# A minibinder on the loop and strand of a DOMON-like domain

The surface covered by this binder, on a DOMON-like domain-containing protein from Pseudomonadota, had two main parts. One was a loop rich in proline and other nonpolar residues. The other was a β-strand with backbone groups available for pairing.

Target sequence: MTATSLILHPHPTTPCPAVRALAVDWAWVDTDTLRLDYRLDVELAALRIPLPAVMPSALDGLWRHTCFEAFIGVPDAPGYHEFNASPSGDFAAYVFAAERQRQMAATLPAPQVSCHTGGERPQLRLEIPRAALPAGQAWQLGLSAVIETVSGECSYFALAHPRPTPDFHARAGWTARLSL

Starting minibinder, 93 residues: MKELEFKEIIELPDGTYDQTLKVGEEEDGSIKLFLSNIKYDKEGKQLSKSNNTFYFDNIEALKEEKEKAEDEEQKELIEKFIKLYEEYLKEKQ

Computed backbone of the complex, before any changes:
Amino acid sequence: MTATSLILHPHPTTPCPAVRALAVDWAWVDTDTLRLDYRLDVELAALRIPLPAVMPSALDGLWRHTCFEAFIGVPDAPGYHEFNASPSGDFAAYVFAAERQRQMAATLPAPQVSCHTGGERPQLRLEIPRAALPAGQAWQLGLSAVIETVSGECSYFALAHPRPTPDFHARAGWTARLSL
Amino acid sequence: MKELEFKEIIELPDGTYDQTLKVGEEEDGSIKLFLSNIKYDKEGKQLSKSNNTFYFDNIEALKEEKEKAEDEEQKELIEKFIKLYEEYLKEKQ
Repeated sequence: MTATSLILHPHPTTPCPAVRALAVDWAWVDTDTLRLDYRLDVELAALRIPLPAVMPSALDGLWRHTCFEAFIGVPDAPGYHEFNASPSGDFAAYVFAAERQRQMAATLPAPQVSCHTGGERPQLRLEIPRAALPAGQAWQLGLSAVIETVSGECSYFALAHPRPTPDFHARAGWTARLSL
Repeated sequence: MKELEFKEIIELPDGTYDQTLKVGEEEDGSIKLFLSNIKYDKEGKQLSKSNNTFYFDNIEALKEEKEKAEDEEQKELIEKFIKLYEEYLKEKQ
């Protein structure tokens, strides 16, 4: 069933007044898909939002612009998977053996990205196949976002910020728990 | 008329992209655009899917976006939306 809304907070070193709130809901869609809904309460004109890509694809470096992210690991195991999603529809899915030790040859089933960049409240939906999660039945979940303003400045939002600079790979910041 | 759509299958060396464009209007007269892309491998297995909804105040704003586009593929995509919206306006009459 639907979990409670989780709140992402800007890192103290990168405040972002244009974003009044950033919330994420998560839920299982049947037993096969993890759905994450990132919802913004924001002064939209103050943000720089990537336009839809002509042919969305797997792409590195999405975090250089407005981007939504999920880090998923099994408790007491060092490995994890990272998923990034852009409002453009581009995405990334990475496998790590341990903090920042990316396994370059590993591939994962692609997540699905849906985005509303207009209207009253912009939203990005990231749907991750269960097969793309680390093997297990219970996970630690880290949620984060990079928000780029029209000035080109980026702010780093996450469930928690355990380090003095923004660092989404810091496992102490993955404070949500996910189970089947 | 709620919306008008255009579908295209883009052939790639390793599969296909099924692209759907839709256009319509909001009650305030703003233009609503929708872009869906589904990538398939050679065997027809879905590899990825993305959906994007975005809005423009009017046709002039959409034409300005086309002129700002940095590459020809993006310009062509915006032009397809412009043409589809112009067709939508004709069908709405």

The binder's fourth strand paired with the target's backbone at V113, C115 and T117, and also touched target G89 and F91. Side chains from the binder's strands and helices surrounded the target loop from L51 to P56. All structures and outcomes described here were computed predictions, not measurements.

## The second helix and the paired strand

The first step, Q74V, gave a far worse predicted binder than the starting design. Q74, on the binder's second helix, had hydrogen-bonded to the backbone of target P52, and the variant could not be placed reliably on the target. Valine branches at its β-carbon and is generally unfavorable in helices, which may have contributed.

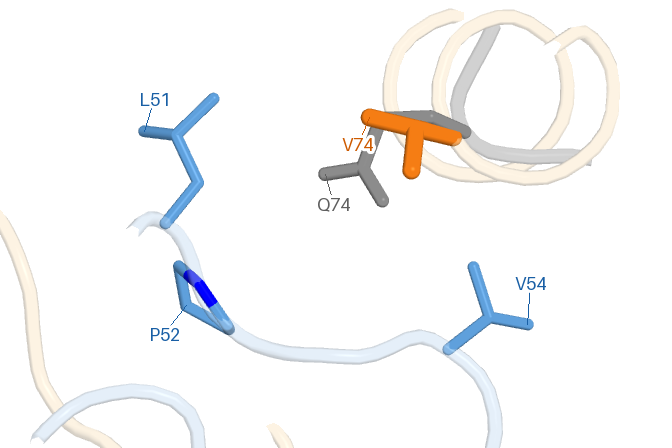
Q74V near target L51, P52 and V54, with the old side chain gray, the new one orange and the target's residues blue. Here and below, any dashes link polar atoms that lie close in one sampled model; some don't hold up in repeat predictions, and the text doesn't count them.

Q74I, compared with the starting design, produced much looser predicted binding. Again no dependable binding geometry emerged. Isoleucine is larger than valine but also β-branched, so the same difficulty of shape may have applied.

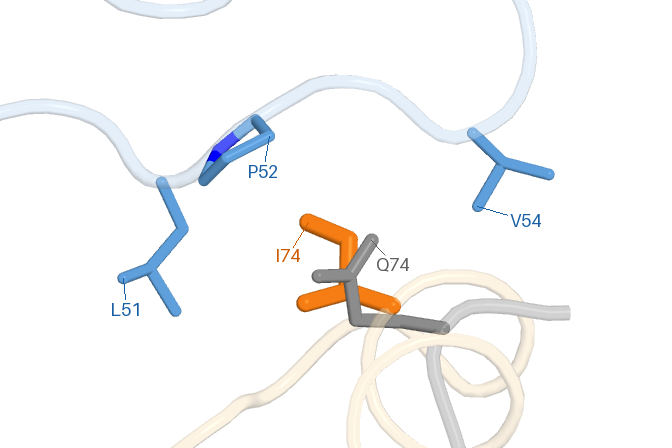
Q74I beside target L51, P52 and V54.

The binder bearing K49N was predicted to stick less well than the starting design. Binder K49 had rested against target Q112 while its backbone paired with target V113. The variant's placement was uncertain, but the shorter asparagine plausibly offered Q112 less surface. The starting design was retained.

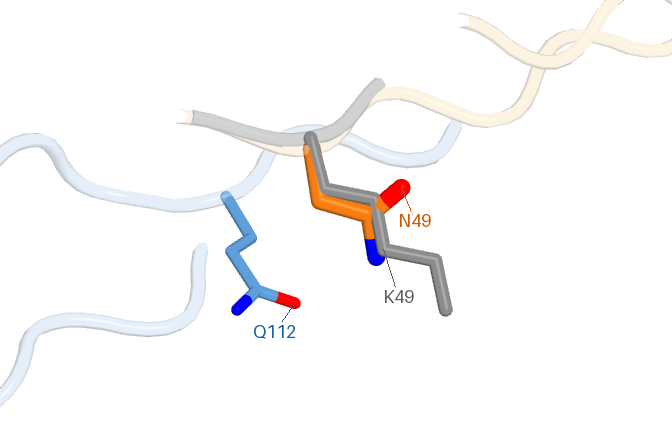
K49N near target Q112, with the variant laid onto the earlier design's pose.

Variant L12Q+Q74L behaved in the prediction as a greatly improved binder and became the best design so far. On the binder's first strand, Q12 settled against target M55, which L12 had only grazed. Binder L74 exchanged the hydrogen bond to target P52 for nonpolar contact with target V54. Elsewhere, binder S50 and Y55 gained hydrogen bonds to the target's G89 backbone and H116, respectively, while binder I10 left M55.

The bond to P52 was therefore dispensable in this setting. Leucine may have suited the helix better than valine or isoleucine, although neither mutation could be credited alone.

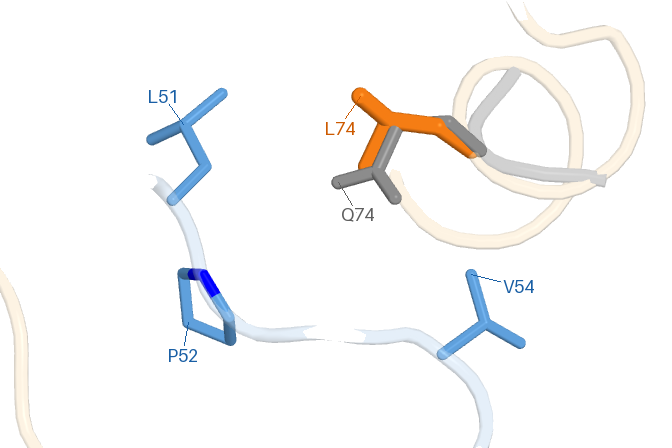
Q74L with target L51, P52 and V54.

## Around the nonpolar loop

Once N52E+E65I was introduced, the modelled interaction weakened, and the pair was dropped. Binder N52 had touched target P52 and hydrogen-bonded to the backbone of target P87. E52 bonded instead to the backbone of target G89, with which binder S50 lost contact. On the first helix, I65 failed to keep E65's contact with target L51, although binder L74 now reached that residue. Glutamate may have displaced S50, but either mutation could have caused the decline.

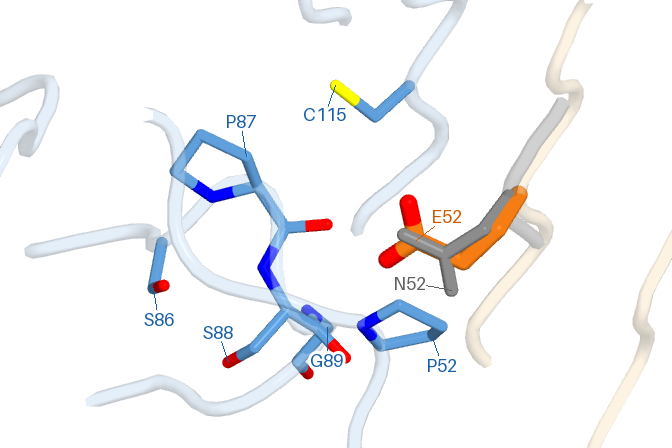
N52E among target residues including P52, P87 and G89.

The predicted effect of F6L+E73L, judged against the best design so far, was an improvement, and both mutations were carried forward. Binder E73 had merely brushed target V54 and M55, whereas L73 lay against V54, and binder I10 regained M55. Position 6 made no lasting target contact before or after. Fuller nonpolar cover of V54 was a plausible cause, though an indirect contribution from F6L remained possible.

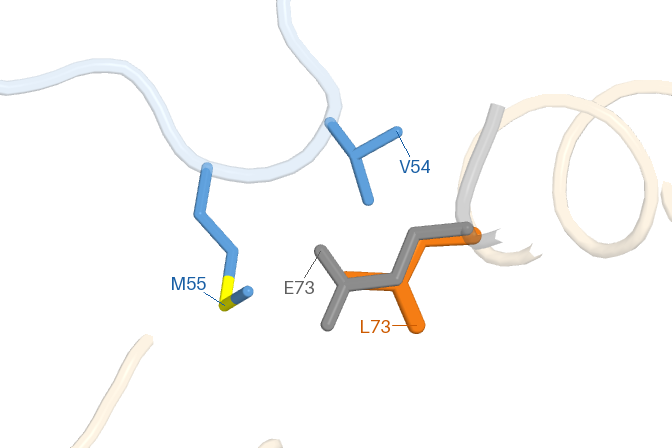
E73L beside target V54 and M55.

S50R+N51S gave a far worse predicted binder, with no reliable placement. Binder S50 had fitted against target P56 and G89, while N51 paired with target V113 and C115 and touched S114. Arginine may have been too bulky for the serine's site, but its effect could not be separated from that of N51S.

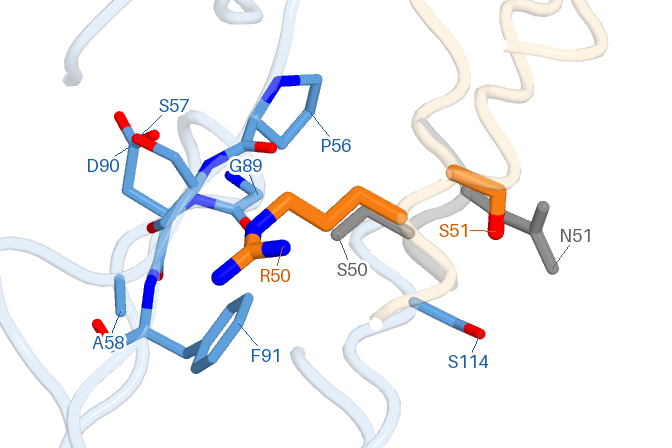
S50R+N51S laid onto the earlier design's pose, near target P56, G89, F91 and S114.

E65M, compared with the best design so far, produced much looser computed binding. The methionine touched target P52 as well as L51, but the binder shifted. Its L35, N37 and S50 made new loop contacts, while its I10 and Q12 lost target M55 and its Y17 lost a hydrogen bond to the backbone of target P56. Extra local contact apparently came at the expense of the wider fit.

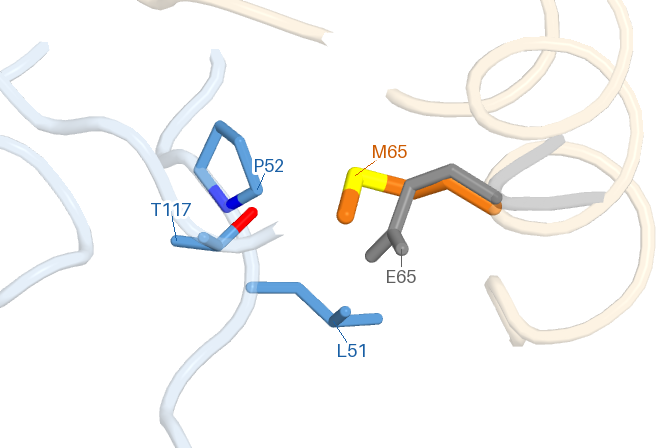
E65M near target L51, P52 and T117, with the old binder laid onto the new pose.

The binder bearing N52T was expected to stick better than the best design so far, and it took that place. T52 kept the contact with target P52 and gave up the hydrogen bond to target P87, so the contacts did not explain the gain. Threonine's β-branching favors strands and may have steadied this part of the binder.

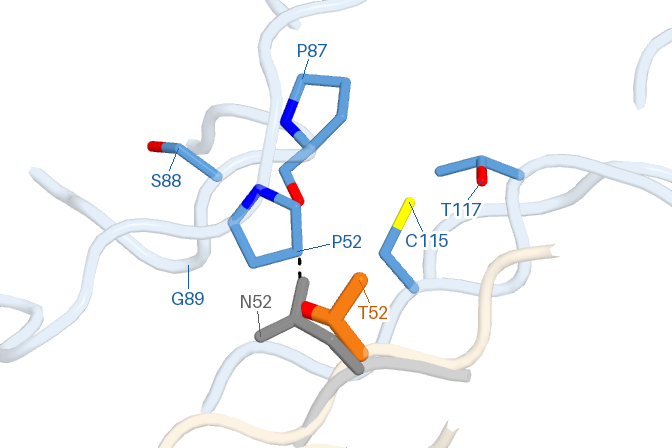
N52T among target residues including P52, P87 and C115.

## Along the fourth strand

Variant N51G+E65I behaved as a severely compromised binder in the prediction. G51 lost the backbone pairing with target V113 and C115 and only skimmed target Q112. I65 touched target L51 and P52 in a shifted complex, where binder Y17 and Q19 lost their hydrogen bonds to the loop. Flexible glycine may have loosened the strand, although a mutation at position 65 alone had already been enough to move the binder.

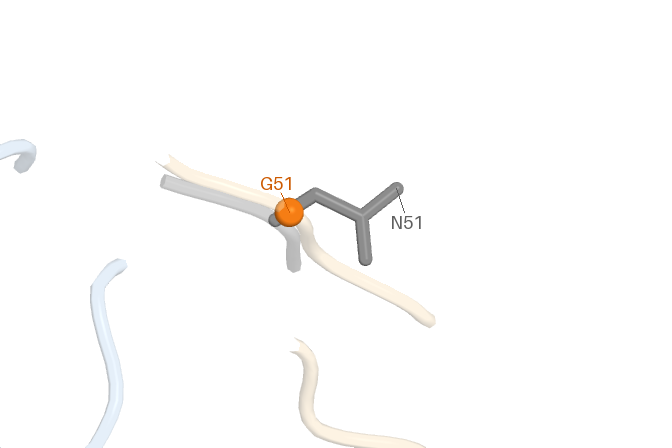
N51G, with the old binder laid onto the new pose.

Once I10W+K49T was introduced, the predicted interaction weakened sharply. Binder W10 reached target V54 in addition to M55, but T49 lost both the contact with target Q112 and the pairing with target V113. The binder again moved, breaking the hydrogen bonds from its Y17 and N37 to the loop. Tryptophan's bulk, the loss of the long lysine, or both could have been responsible.

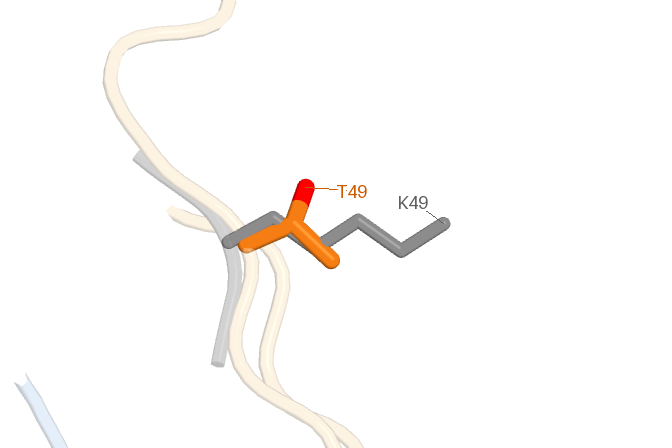
K49T, with the old binder superimposed on the new pose.

The computed effect of F54G+L73K was a large reduction in binding. Removing the binder's F54 ring ended its contact with target P52, and K73 scarcely reached target V54, which leucine had covered. Binder E65 also lost target L51. Both mutations took nonpolar surface away from the loop, a likely reason for the result.

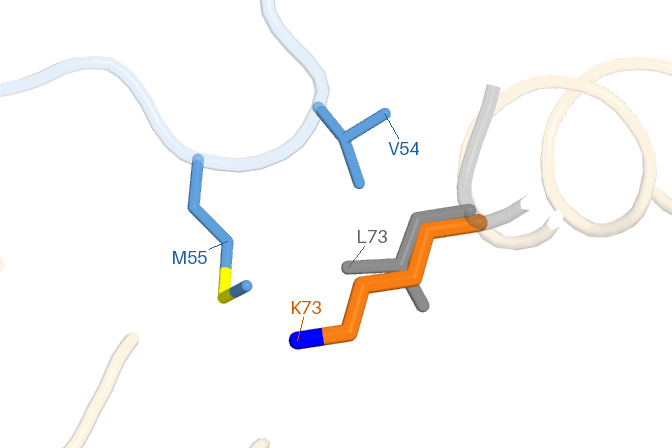
L73K beside target V54 and M55.

## The second strand and its partners at the interface

Y17K+Y55H gave a far worse predicted binder, whose position on the target was unresolved. Binder Y17 had covered target M55 and P56 and bonded to the P56 backbone. Binder Y55 had bonded to target H116 and lain across H116, G118 and G119. Tyrosine combines a broad ring with a hydrogen-bonding tip, which the replacements may have failed to mimic.

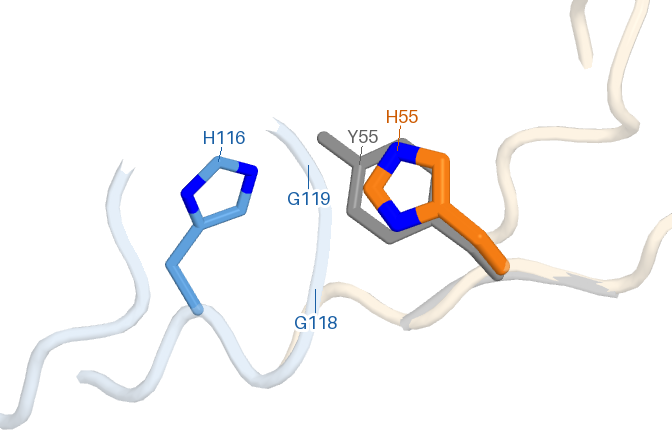
Y55H near target H116, G118 and G119, with the variant laid onto the earlier design's pose.

E65T+L77V, compared with the best design so far, produced much looser modelled binding. T65 hardly reached target L51 and P52, while V77 still touched target V54. The binder shifted, its Q12 left target M55, and its Y17 and Q19 lost their bonds to the loop. Both mutations put shorter, β-branched residues into helices, which may have altered the fit.

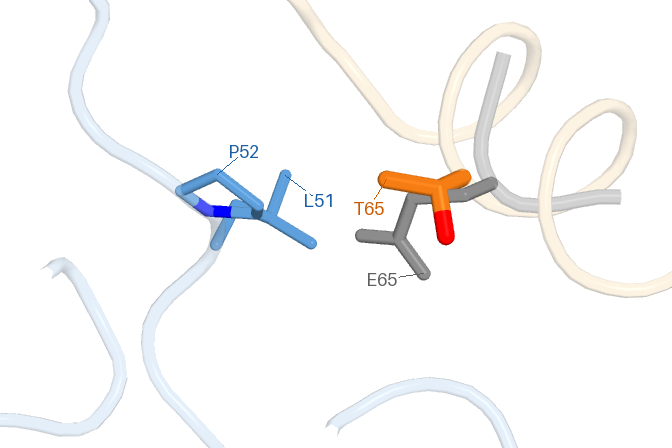
E65T near target L51 and P52, with the old binder laid onto the new pose.

The binder bearing Y17T+E65Y was predicted to stick far less well than the best design so far. T17 kept none of the tyrosine's contacts with target M55 and P56, presumably being too short. Y65 touched target P52 and bonded to its backbone, but the binder moved and its Q19 lost the bond to target V54. The contribution of each mutation remained unknown.

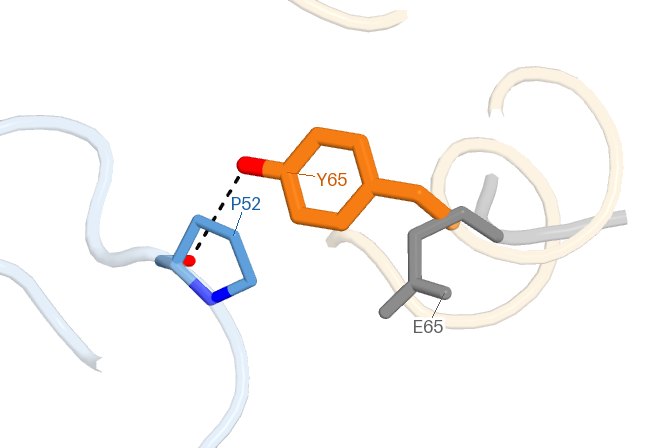
E65Y near target P52, with the old binder laid onto the new pose.

Variant Q19I+Y55H behaved as a much poorer binder in the prediction. I19 replaced a hydrogen bond to the backbone of target V54 with nonpolar contact. H55 touched target G118 and made a backbone hydrogen bond to target T117, but lost H116. Binder L35 gained loop contacts, while binder S48 left target F91 and S50 lost its bond to target G89. The new contacts apparently did not make up for those lost.

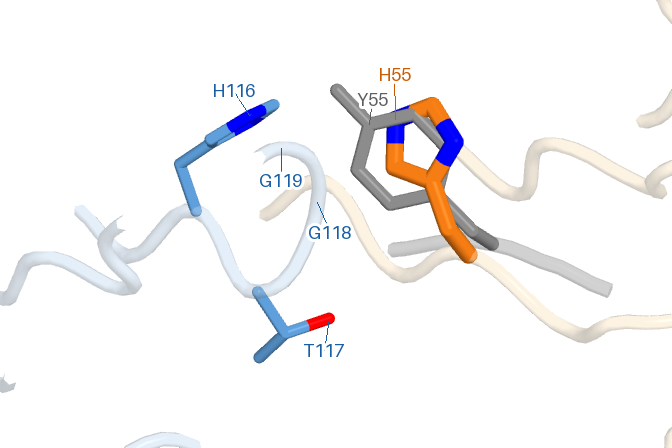
Y55H with target H116, T117, G118 and G119.

## The whole interface

The best design overall carried F6L+L12Q+N52T+E73L+Q74L. Its modelled interface was well defined, and it was predicted to bind far better than the starting design.

Final sequence: MKELELKEIIEQPDGTYDQTLKVGEEEDGSIKLFLSNIKYDKEGKQLSKSNTTFYFDNIEALKEEKEKAEDELLKELIEKFIKLYEEYLKEKQ

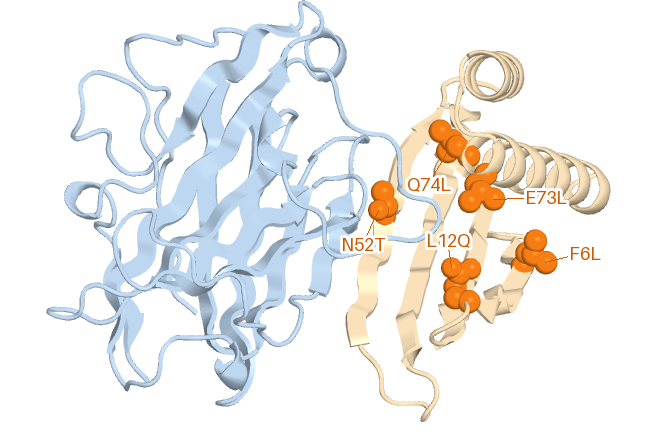
The final complex, with the target pale blue, the binder pale orange and the side chains that differ from the start as orange spheres.

The predictions favored nonpolar cover for the target loop: binder leucines at 73, 74 and 77 around target V54, binder T52 and F54 against target P52, and binder I10, joined by Q12, against target M55. They also favored keeping hydrogen bonds to the loop's backbone, supplied by binder Y17, Q19 and N37. Along the target strand, the preferred binder preserved backbone pairing through K49, N51 and T53, with a small serine at 50 and a tyrosine at 55.

The predictions disfavored β-branched residues at binder position 74, asparagine at 49 and every variant that replaced E65, although only methionine was tested there alone. Glycine in the pairing strand, bulk at 50 and replacement of Y17 or Y55 also fared poorly, on the evidence of paired mutations. Added nonpolar contact was not favored when the binder shifted and gave up its established hydrogen bonds to the loop.